Biochemist: What catches my eye at this site is an aspartate on a target helix, within reach of two different binder loops. The target is RWD domain-containing protein from Spodoptera, and the binder is a nanobody.
Target sequence: METDNLTKQDEEIEALSAIYGDDWAMESDKTRSYSIKILEKEYEVVLYVTMPEDYPSQSPPSYEFSAPWMDRKDKSELHQALDEIYLENIGECVVFQWVEKIREVLQTIKPKKRREVNERTKSKSPPTVSSDTSLKCSY
Starting binder sequence: QVQLVESGGGLVQPGRSLRLSCAASGYDFSSRLVAWYRQAPGKQRELVASILSKSLIYYADSVKGRFTISRDNGKNTVYLQMNSLKPEDTAVYYCNVPTSDYWGQGTQVTVSS

Co-folded model of the target and the binder:
């Protein structure tokens, strides 16, 4: 069972690396920690995950996300959405579903009234390799 | 500083009940997944139950029908009601926020005649 976990983790890591390319990064090999940069419209979220030994059989990854532009209520709702995905998929790998959920949320977030905060520096990043659900960001 | 404190463990006879509590400080449980795990000596830790909301709850097959997880957001506390206890339920019980990797110190439950 524990051996099966590591195999599933390695398969997921390989798939995520292939799908997200330069947006995927290993943060620490020792702690099995990774990051994924997710950019939709003008909004960016960086998802950080750490894969424990008992993932996926007994635990999810632990995660944090960086979205300094996102208000507290939206952050709380995103945490709940990601946790719900895990609870519905206990025993399975979930990082891809988490990334896709973040992408979906970013596509539906209504623009706030903004006071000209760096419109010219707007989220410049390369297009994602994921073709159907991504929005190209101007760079 | 996040602290999770389990309480309510003890020694009970088979067939009796216990109620475990997990109180959080420095962390708001109200919107996050909280889980109970247990670990018997020489065994791997196993997931017992998880709760996100009143309608989003998971139970392991070994405890389904006997254990009930619940939360009281006003007290920032999660409970595990354990009914019809069996010797096989003997373990240290931990509460945890799995997706943030916060763990309590555990509370011992011993079911023995």
């Amino acid at each position: 069972m524990e051996t099966d976990n590591l195999t599933k983790q390695d398969e997921e890591i390989e798939a995520l690396s292939a799908i997200y390319g330069d947006d995927w990064a290993m943060e620490s090999d020792k702690t099995r920690s990774y990051s994924i940069k997710i950019l939709e419209k003008e909004y960016e979220v960086v998802l950080y995950v750490t894969m424990p030994e008992d993932y996926p059989s007994q635990s999810p990854p632990s995660y944090e996300f960086s979205a300094p532009w996102m208000d507290r209520k939206d952050k709380s709702e995103l945490h709940q959405a990601l946790d719900e995905i895990y609870l519905e998929n206990i025993g399975e790998c979930v990082v891809f579903q988490w990334v896709e959920k973040i992408r979906e949320v970013l596509q539906t977030i209504k623009p706030k009234k903004r006071r000209e905060v760096n419109e010219r520096t707007k989220s410049k990043s390369p297009p994602t390799v994921s073709s159907d659900t991504s929005l190209k960001c101007s760079y | 500083q996040v602290q999770l404190v389990e309480s309510g463990g003890g020694l009970v006879q088979p067939g009796r009940s216990l109620r475990l509590s997990c109180a959080a400080s420095g962390y708001d449980f109200s919107s996050r997944l909280v889980a109970w795990y247990r670990q018997a000596p020489g065994k791997q830790r196993e997931l017992v139950a998880s709760i996100l909301s009143k309608s989003l709850i998971y139970y392991a097959d070994s405890v389904k029908g006997r254990f009930t997880i619940s939360r009281d957001n006003g007290k920032n506390t999660v409970y595990l009601q354990m009914n019809s206890l069996k010797p096989e339920d003997t373990a240290v019980y931990y509460c945890n926020v799995p997706t943030s990797d916060y763990w309590g110190q555990g509370t011992q439950v011993t079911v023995s005649s």

Structural biologist: That aspartate is target D83, counting straight along the chain, as we do for the nanobody too. Binder R32 forms a salt bridge with it, and binder T99 hydrogen-bonds to it. Nearby are target H79, Q80, E84, Y86 and L87, with a patch around P60, Y63 and W98. Both the structures and the effects on binding come from a prediction model, so treat them as reasonable guesses, not measurements.

Biochemist: The first trial makes two changes, L33M in CDR1 and T99S in CDR3. Would this variant bind the target less well than the starting design?

Structural biologist: Yes, less well, by prediction. M33 keeps L33's backbone hydrogen bond to target D83 and its packing on D83, Y86 and L87. S99 keeps the backbone pairing with target Y63 but loses the hydrogen bond to D83 and the packing on P60, D83 and W98. Serine lacks threonine's methyl group, which probably costs some of that packing. The starting design stays the best so far.

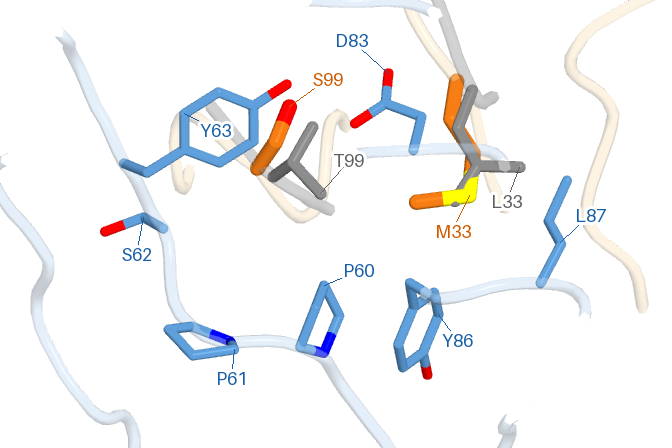
T99S and L33M near target P60, Y63, D83, Y86 and L87, with the old side chains in gray, the new ones in orange and the target in blue. Here and below, any dashes link polar atoms that lie close in one sampled model; the text follows the consensus of the predictions, so the two can differ.

Biochemist: Now L52E and Y58E, both in CDR2. My supervisor wants this checked: is it a better binder than the best design so far?

Structural biologist: No, it's predicted to be a much poorer one. L52 packs on target Q80, D83 and E84, and Y58 on target I90. With both changed, the model finds no reliable placement. E52 would put a negative charge beside two target acids, so repulsion is a likely factor, though the changes aren't separated. The best design is unchanged.

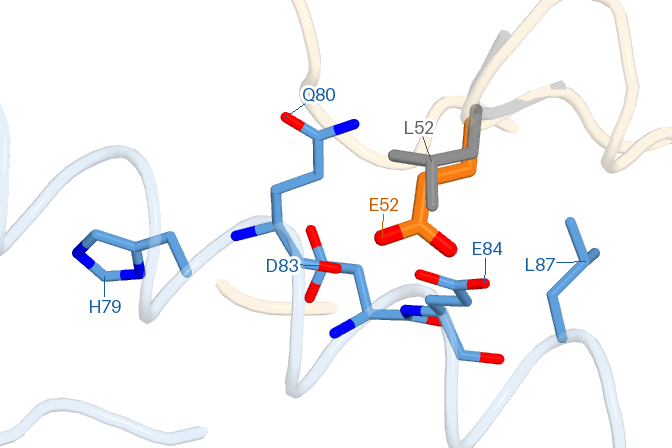
L52E laid onto the earlier design's pose, near target Q80, D83 and E84.

Biochemist: Next, L33R in CDR1 with L52T in CDR2. Is complex formation favoured or disfavoured?

Structural biologist: Strongly disfavoured, according to the prediction, and again the binder can't be placed with confidence. L33 sits against target Y86 and L87 as well as D83, while L52 lies along Q80, D83 and E84. Threonine is smaller and more polar than leucine, so it probably covers that surface less well; R33's share is unknown. We keep the starting design.

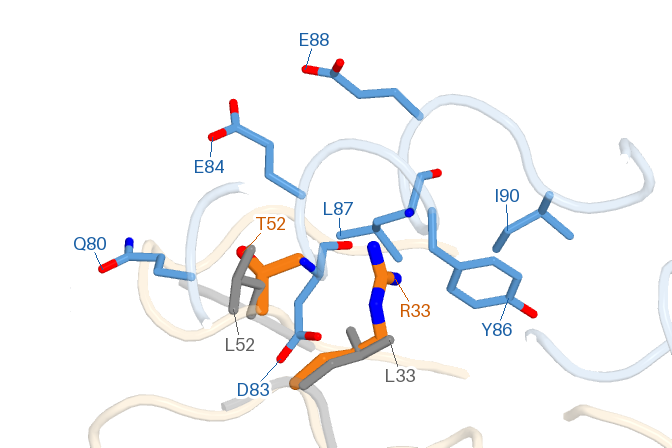
L33R and L52T laid onto the earlier design's pose, near target Q80, D83, E84, Y86 and L87.

Biochemist: This trial pairs R32S in CDR1 with D101N in CDR3. Would it bind less well than the best design so far?

Structural biologist: No, it's predicted to bind better, and both changes are carried forward. That is surprising: R32 gives up its salt bridge with target D83 and its hydrogen bond to target H79, and S32 makes no lasting contact. The backbone hydrogen bond from L33 to D83 disappears too. Residue 101 only grazes target S62 before and after. The contacts don't explain the gain.

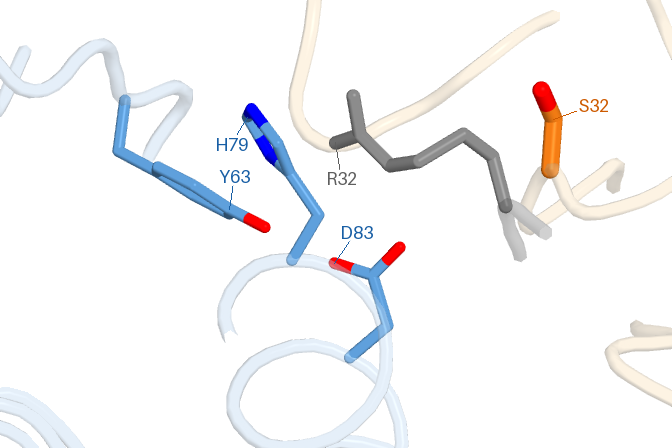
R32S near target Y63, H79 and D83.

Biochemist: On that new best, the changes are Y58D in CDR2 and T99M in CDR3. Is this the better binder?

Structural biologist: No, the model rates it far poorer. M99 gains packing on target D83, Y86 and W98 but loses T99's hydrogen bond to D83. D58 still touches target I90, where a charge probably suits the oily surface badly. Elsewhere, binder Y37 loses its hydrogen bond to target S59, and binder R45 its salt bridge with target D54. The blame can't be divided, and the best design stays.

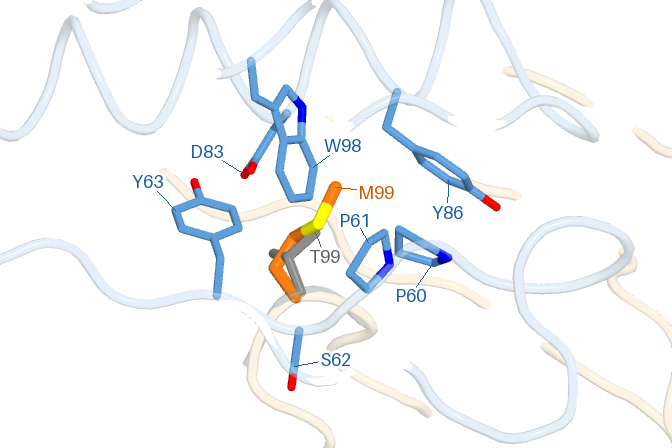
T99M near target P60, Y63, D83, Y86 and W98.

Biochemist: Then Y27R and L33V, both in CDR1. Is complex formation favoured?

Structural biologist: Favoured, by prediction, so both changes are kept. V33 holds the same packing on target D83, Y86 and L87, and its backbone hydrogen bond to D83 is back. Binder S31 now hydrogen-bonds to target S76, and T99 packs on D83, though the R45 salt bridge with D54 goes. Residue 27 has no lasting contact either way. Valine's smaller side chain may fit more easily here, but the trial doesn't isolate it.

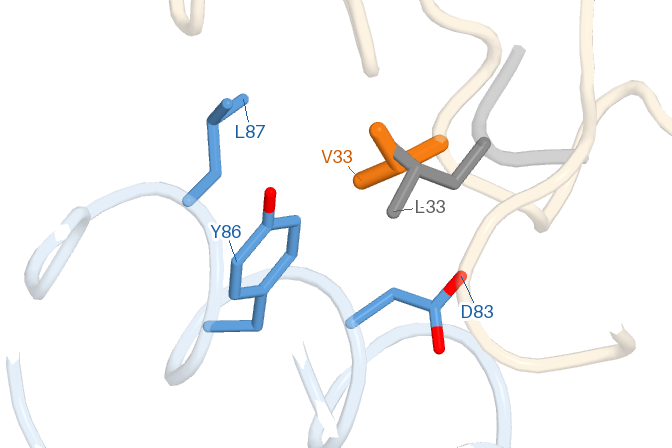
L33V near target D83, Y86 and L87.

Biochemist: Two isoleucines now: S32I in CDR1 and L56I in CDR2. Would this bind less well than the best design so far?

Structural biologist: Yes, much less well, the model suggests. I56 keeps L56's packing on target E84 and adds L87, yet V33 loses Y86, and T99 loses both its hydrogen bond to D83 and its packing there. I32 only brushes D83, and an oily side chain beside that charge is probably unwelcome. Neither change is tested alone, and the best design stands.

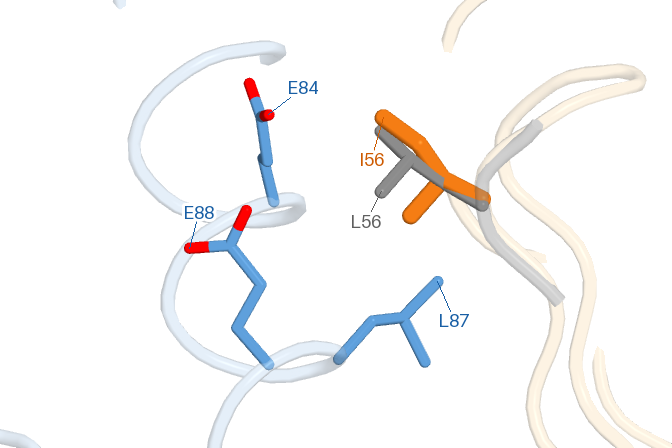
L56I near target E84, L87 and E88.

Biochemist: Here the changes are S31D in CDR1 and I57L in CDR2. My supervisor's question again: is it the better binder?

Structural biologist: Yes, it's predicted to be better, and it becomes the best design so far. D31 keeps the hydrogen bond to target S76, packs on S76 and H79, and pairs backbone to backbone with Q80, which S31 had only packed against. A negative charge may suit the neighbourhood of H79. Residue 57 touches target L87 only lightly in both versions, so D31 is the likelier contributor, without proof.

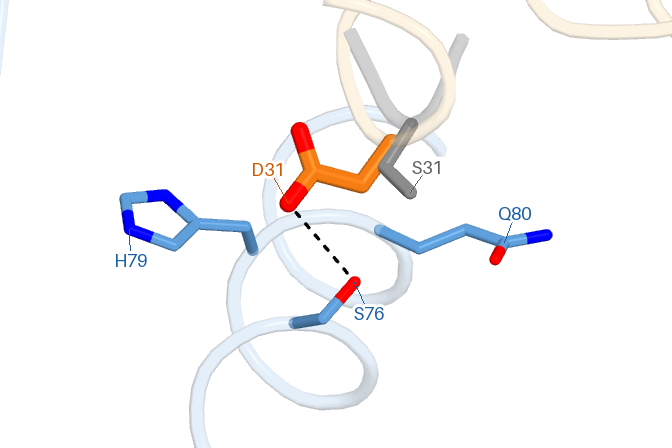
S31D near target S76, H79 and Q80.

Biochemist: Back in CDR2, L52F comes with L57R. Is complex formation favoured or disfavoured?

Structural biologist: Strongly disfavoured in the prediction, with no dependable pose. L52 packs on target Q80 and E84, and L57 lightly meets L87. Phenylalanine's bulkier ring may not fit in leucine's place, but R57 changes at the same time. The best design is kept.

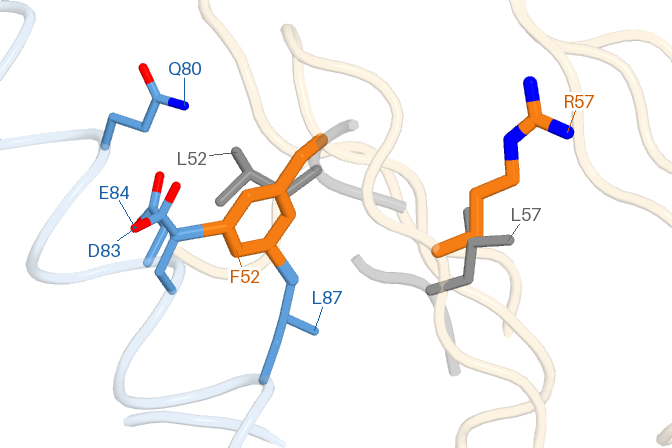
L52F and L57R near target Q80, D83, E84 and L87.

Biochemist: S32H in CDR1 and Y58L in CDR2 come next. Would the variant bind less well?

Structural biologist: Yes, less well, by prediction, despite a fuller set of contacts. H32 packs on target H79 and D83 and hydrogen-bonds to D83. L58 holds I90 and adds L87, and binder P98 reaches Y86. The only listed loss is Y37's hydrogen bond to target S59, which hardly accounts for the result. The best design doesn't change.

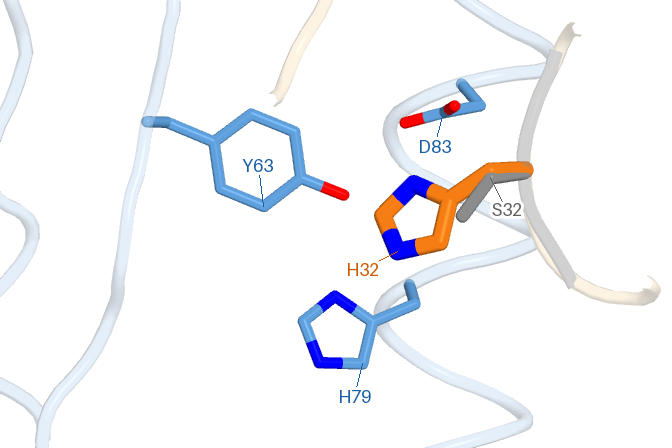
S32H near target Y63, H79 and D83.

Biochemist: Now L52Y in CDR2 with N101D in CDR3. Is this a better binder than the best design so far?

Structural biologist: No, a far poorer one is expected, and the model can't settle on a pose. D101 is what the starting design carried, and that design was placed well, so suspicion falls on Y52. Its bulk may be too much beside target Q80 and E84. That remains an inference, and the best design stays.

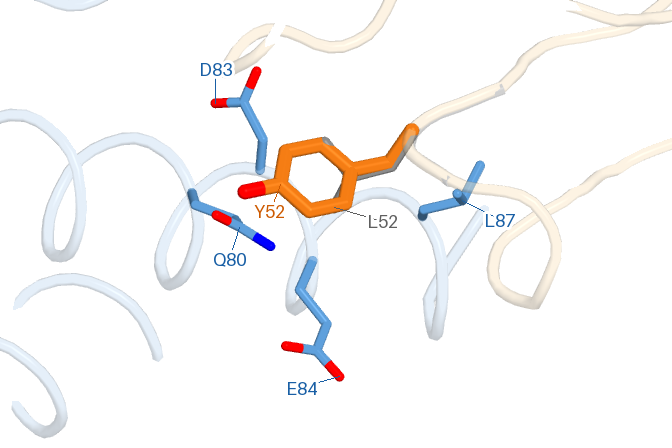
L52Y laid onto the earlier design's pose, near target Q80, D83, E84 and L87.

Biochemist: Y58I in CDR2 joins Y102W in CDR3. Does this favour complex formation?

Structural biologist: No, it's predicted to disfavour it. I58 still packs on target I90, but binder L47 no longer does, and Y37 loses its hydrogen bond to S59. Isoleucine is smaller than tyrosine and probably covers less of the surface. Residue 102 has no lasting contact in either version. We stay with the best design.

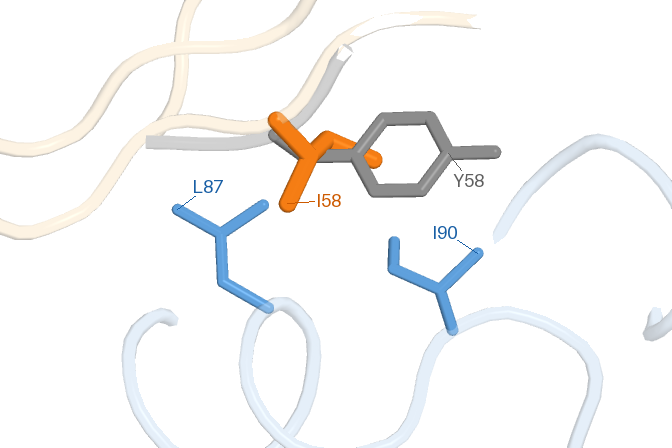
Y58I near target L87 and I90.

Biochemist: The next pair is I51L in CDR2 and T99V in CDR3. Would it bind less well?

Structural biologist: Yes, far less well, on the model's estimate, and no pose is trustworthy. T99 packs on target P60, Y63, D83 and W98 and hydrogen-bonds to D83. Valine is close in size but has no hydroxyl, so it can't replace that side-chain bond. I51 merely grazes L87, though its change can't be excluded. The best design holds.

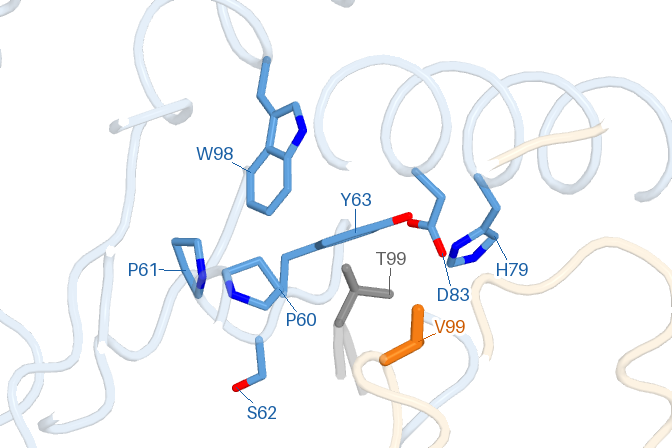
T99V laid onto the earlier design's pose, near target P60, Y63, D83 and W98.

Biochemist: L56N in CDR2 and P98Y in CDR3: is that a better binder?

Structural biologist: No, it's predicted to be much poorer, again without a credible pose. L56 packs on target E84 and P98 on target P60. Tyrosine is far bulkier than proline and may crowd that spot, while asparagine gives up leucine's oily surface. Which matters more is unknown. The best design remains.

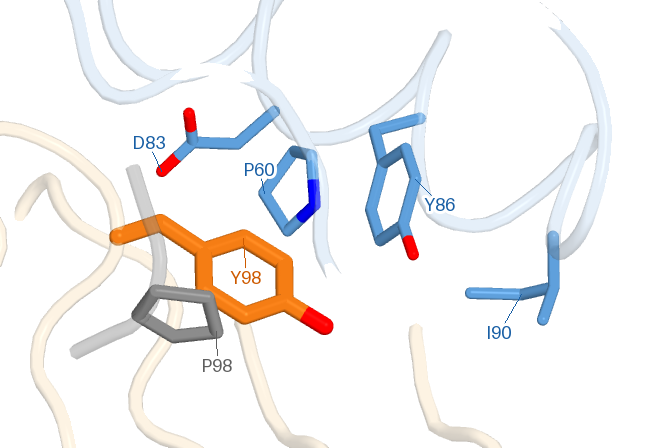
P98Y near target P60, D83, Y86 and I90.

Biochemist: Y58I returns, this time with N101H in CDR3. Is complex formation favoured or disfavoured?

Structural biologist: Disfavoured, the prediction says. H101 gains packing on target T50 and S62 and a hydrogen bond to S62, where N101 had little. I58 keeps I90, but L47 loses it, as in the earlier Y58I trial. The smaller side chain at 58 is again the likelier weakness. The best design is unchanged.

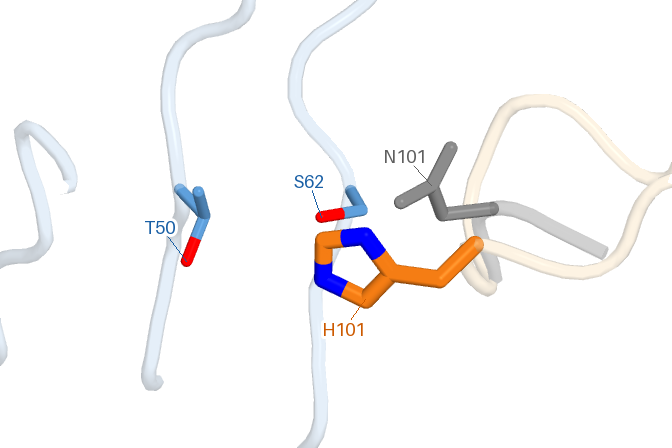
N101H near target T50 and S62.

Biochemist: Two CDR2 neighbours now, L57I and Y58R. Would this bind less well than the best design so far?

Structural biologist: No, about as well, by prediction, so the best design stays. R58 packs on target L87 and I90 and hydrogen-bonds to the backbone of L87. Arginine's length probably lets it make up for the lost tyrosine. I57 gives up only a light touch on L87.

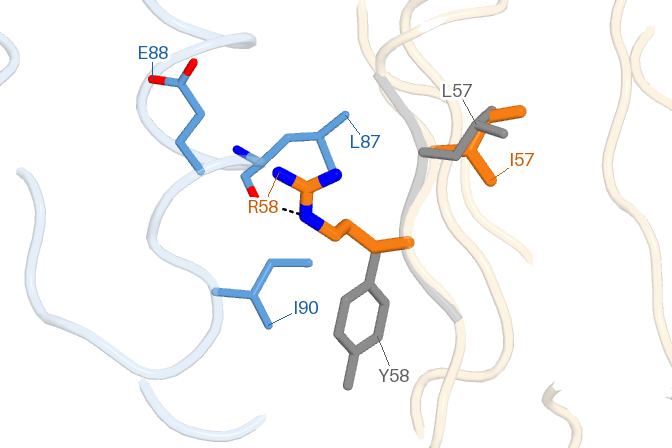
Y58R and L57I near target L87, E88 and I90.

Biochemist: And S50R with L56T, both in CDR2: the better binder?

Structural biologist: No, a far poorer one, as modelled. R50 hydrogen-bonds to target Y86 and packs on Y86 and L87, and T56 moves from E84 to L87. Binder L52 also gains L87, and P98 gains Y86. Against that, Y37 loses its hydrogen bonds to S59 and the Q58 backbone, and L47 its backbone hydrogen bond to Q58. R50's bulk may shift the binder off those framework contacts. The best design is not replaced.

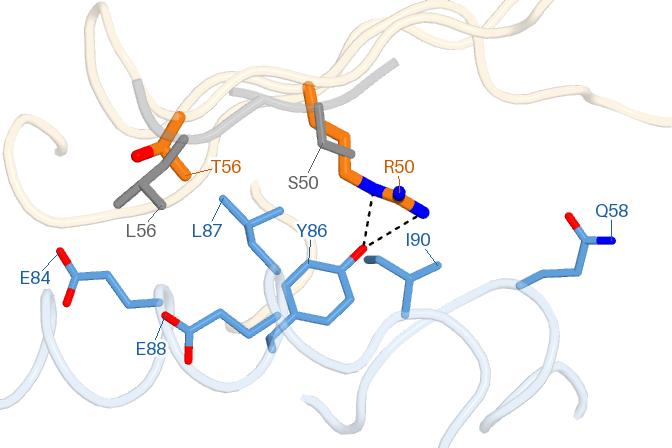
S50R and L56T near target Q58, E84, Y86, L87 and I90.

Biochemist: So which design finishes best?

Structural biologist: The one from the S31D and I57L trial, which also carries Y27R, R32S, L33V and D101N. It is predicted to be far better than the start.
Final binder sequence: QVQLVESGGGLVQPGRSLRLSCAASGRDFSDSVVAWYRQAPGKQRELVASILSKSLLYYADSVKGRFTISRDNGKNTVYLQMNSLKPEDTAVYYCNVPTSNYWGQGTQVTVSS

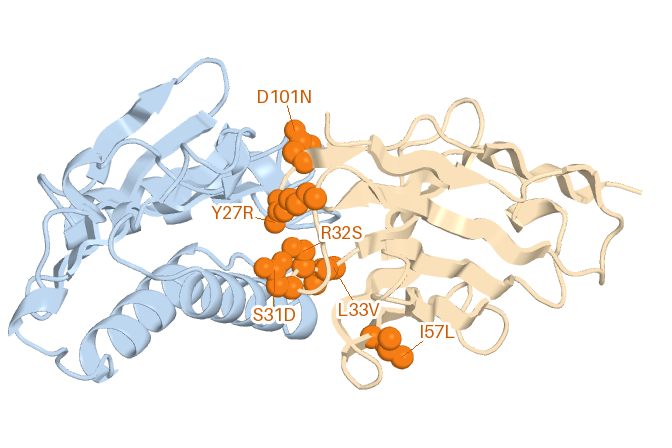
The whole final complex, with the target in pale blue, the binder in pale orange and the side chains that differ from the start as orange spheres.

Biochemist: What does this target want from a binder, then?

Structural biologist: The predictions favor threonine at 99, small enough to pack by target P60 and W98 and able to hydrogen-bond to D83; serine, methionine and valine all sit in losing variants. They favor leucine at 52, against Q80 and E84: acidic, smaller polar and aromatic replacements all come with large losses. Leucine at 56 also looks worth keeping, since isoleucine, asparagine and threonine fare badly there.

At 58, facing I90, use a long side chain, tyrosine or arginine; acids and the shorter leucine and isoleucine appear only in losers. At 33, a modest oily residue such as valine suits Y86 and L87. Aspartate at 31 looks good near S76 and H79, and serine at 32 beats the apparently obvious arginine. Keep Y37 and L47 on Q58, and P98 on P60.

Avoid acids at 52 and 58, and bulk at 50, 52 and 98. Don't judge by contact gains alone, either. Most of these changes were tried in pairs, so each lesson is a lead to test singly.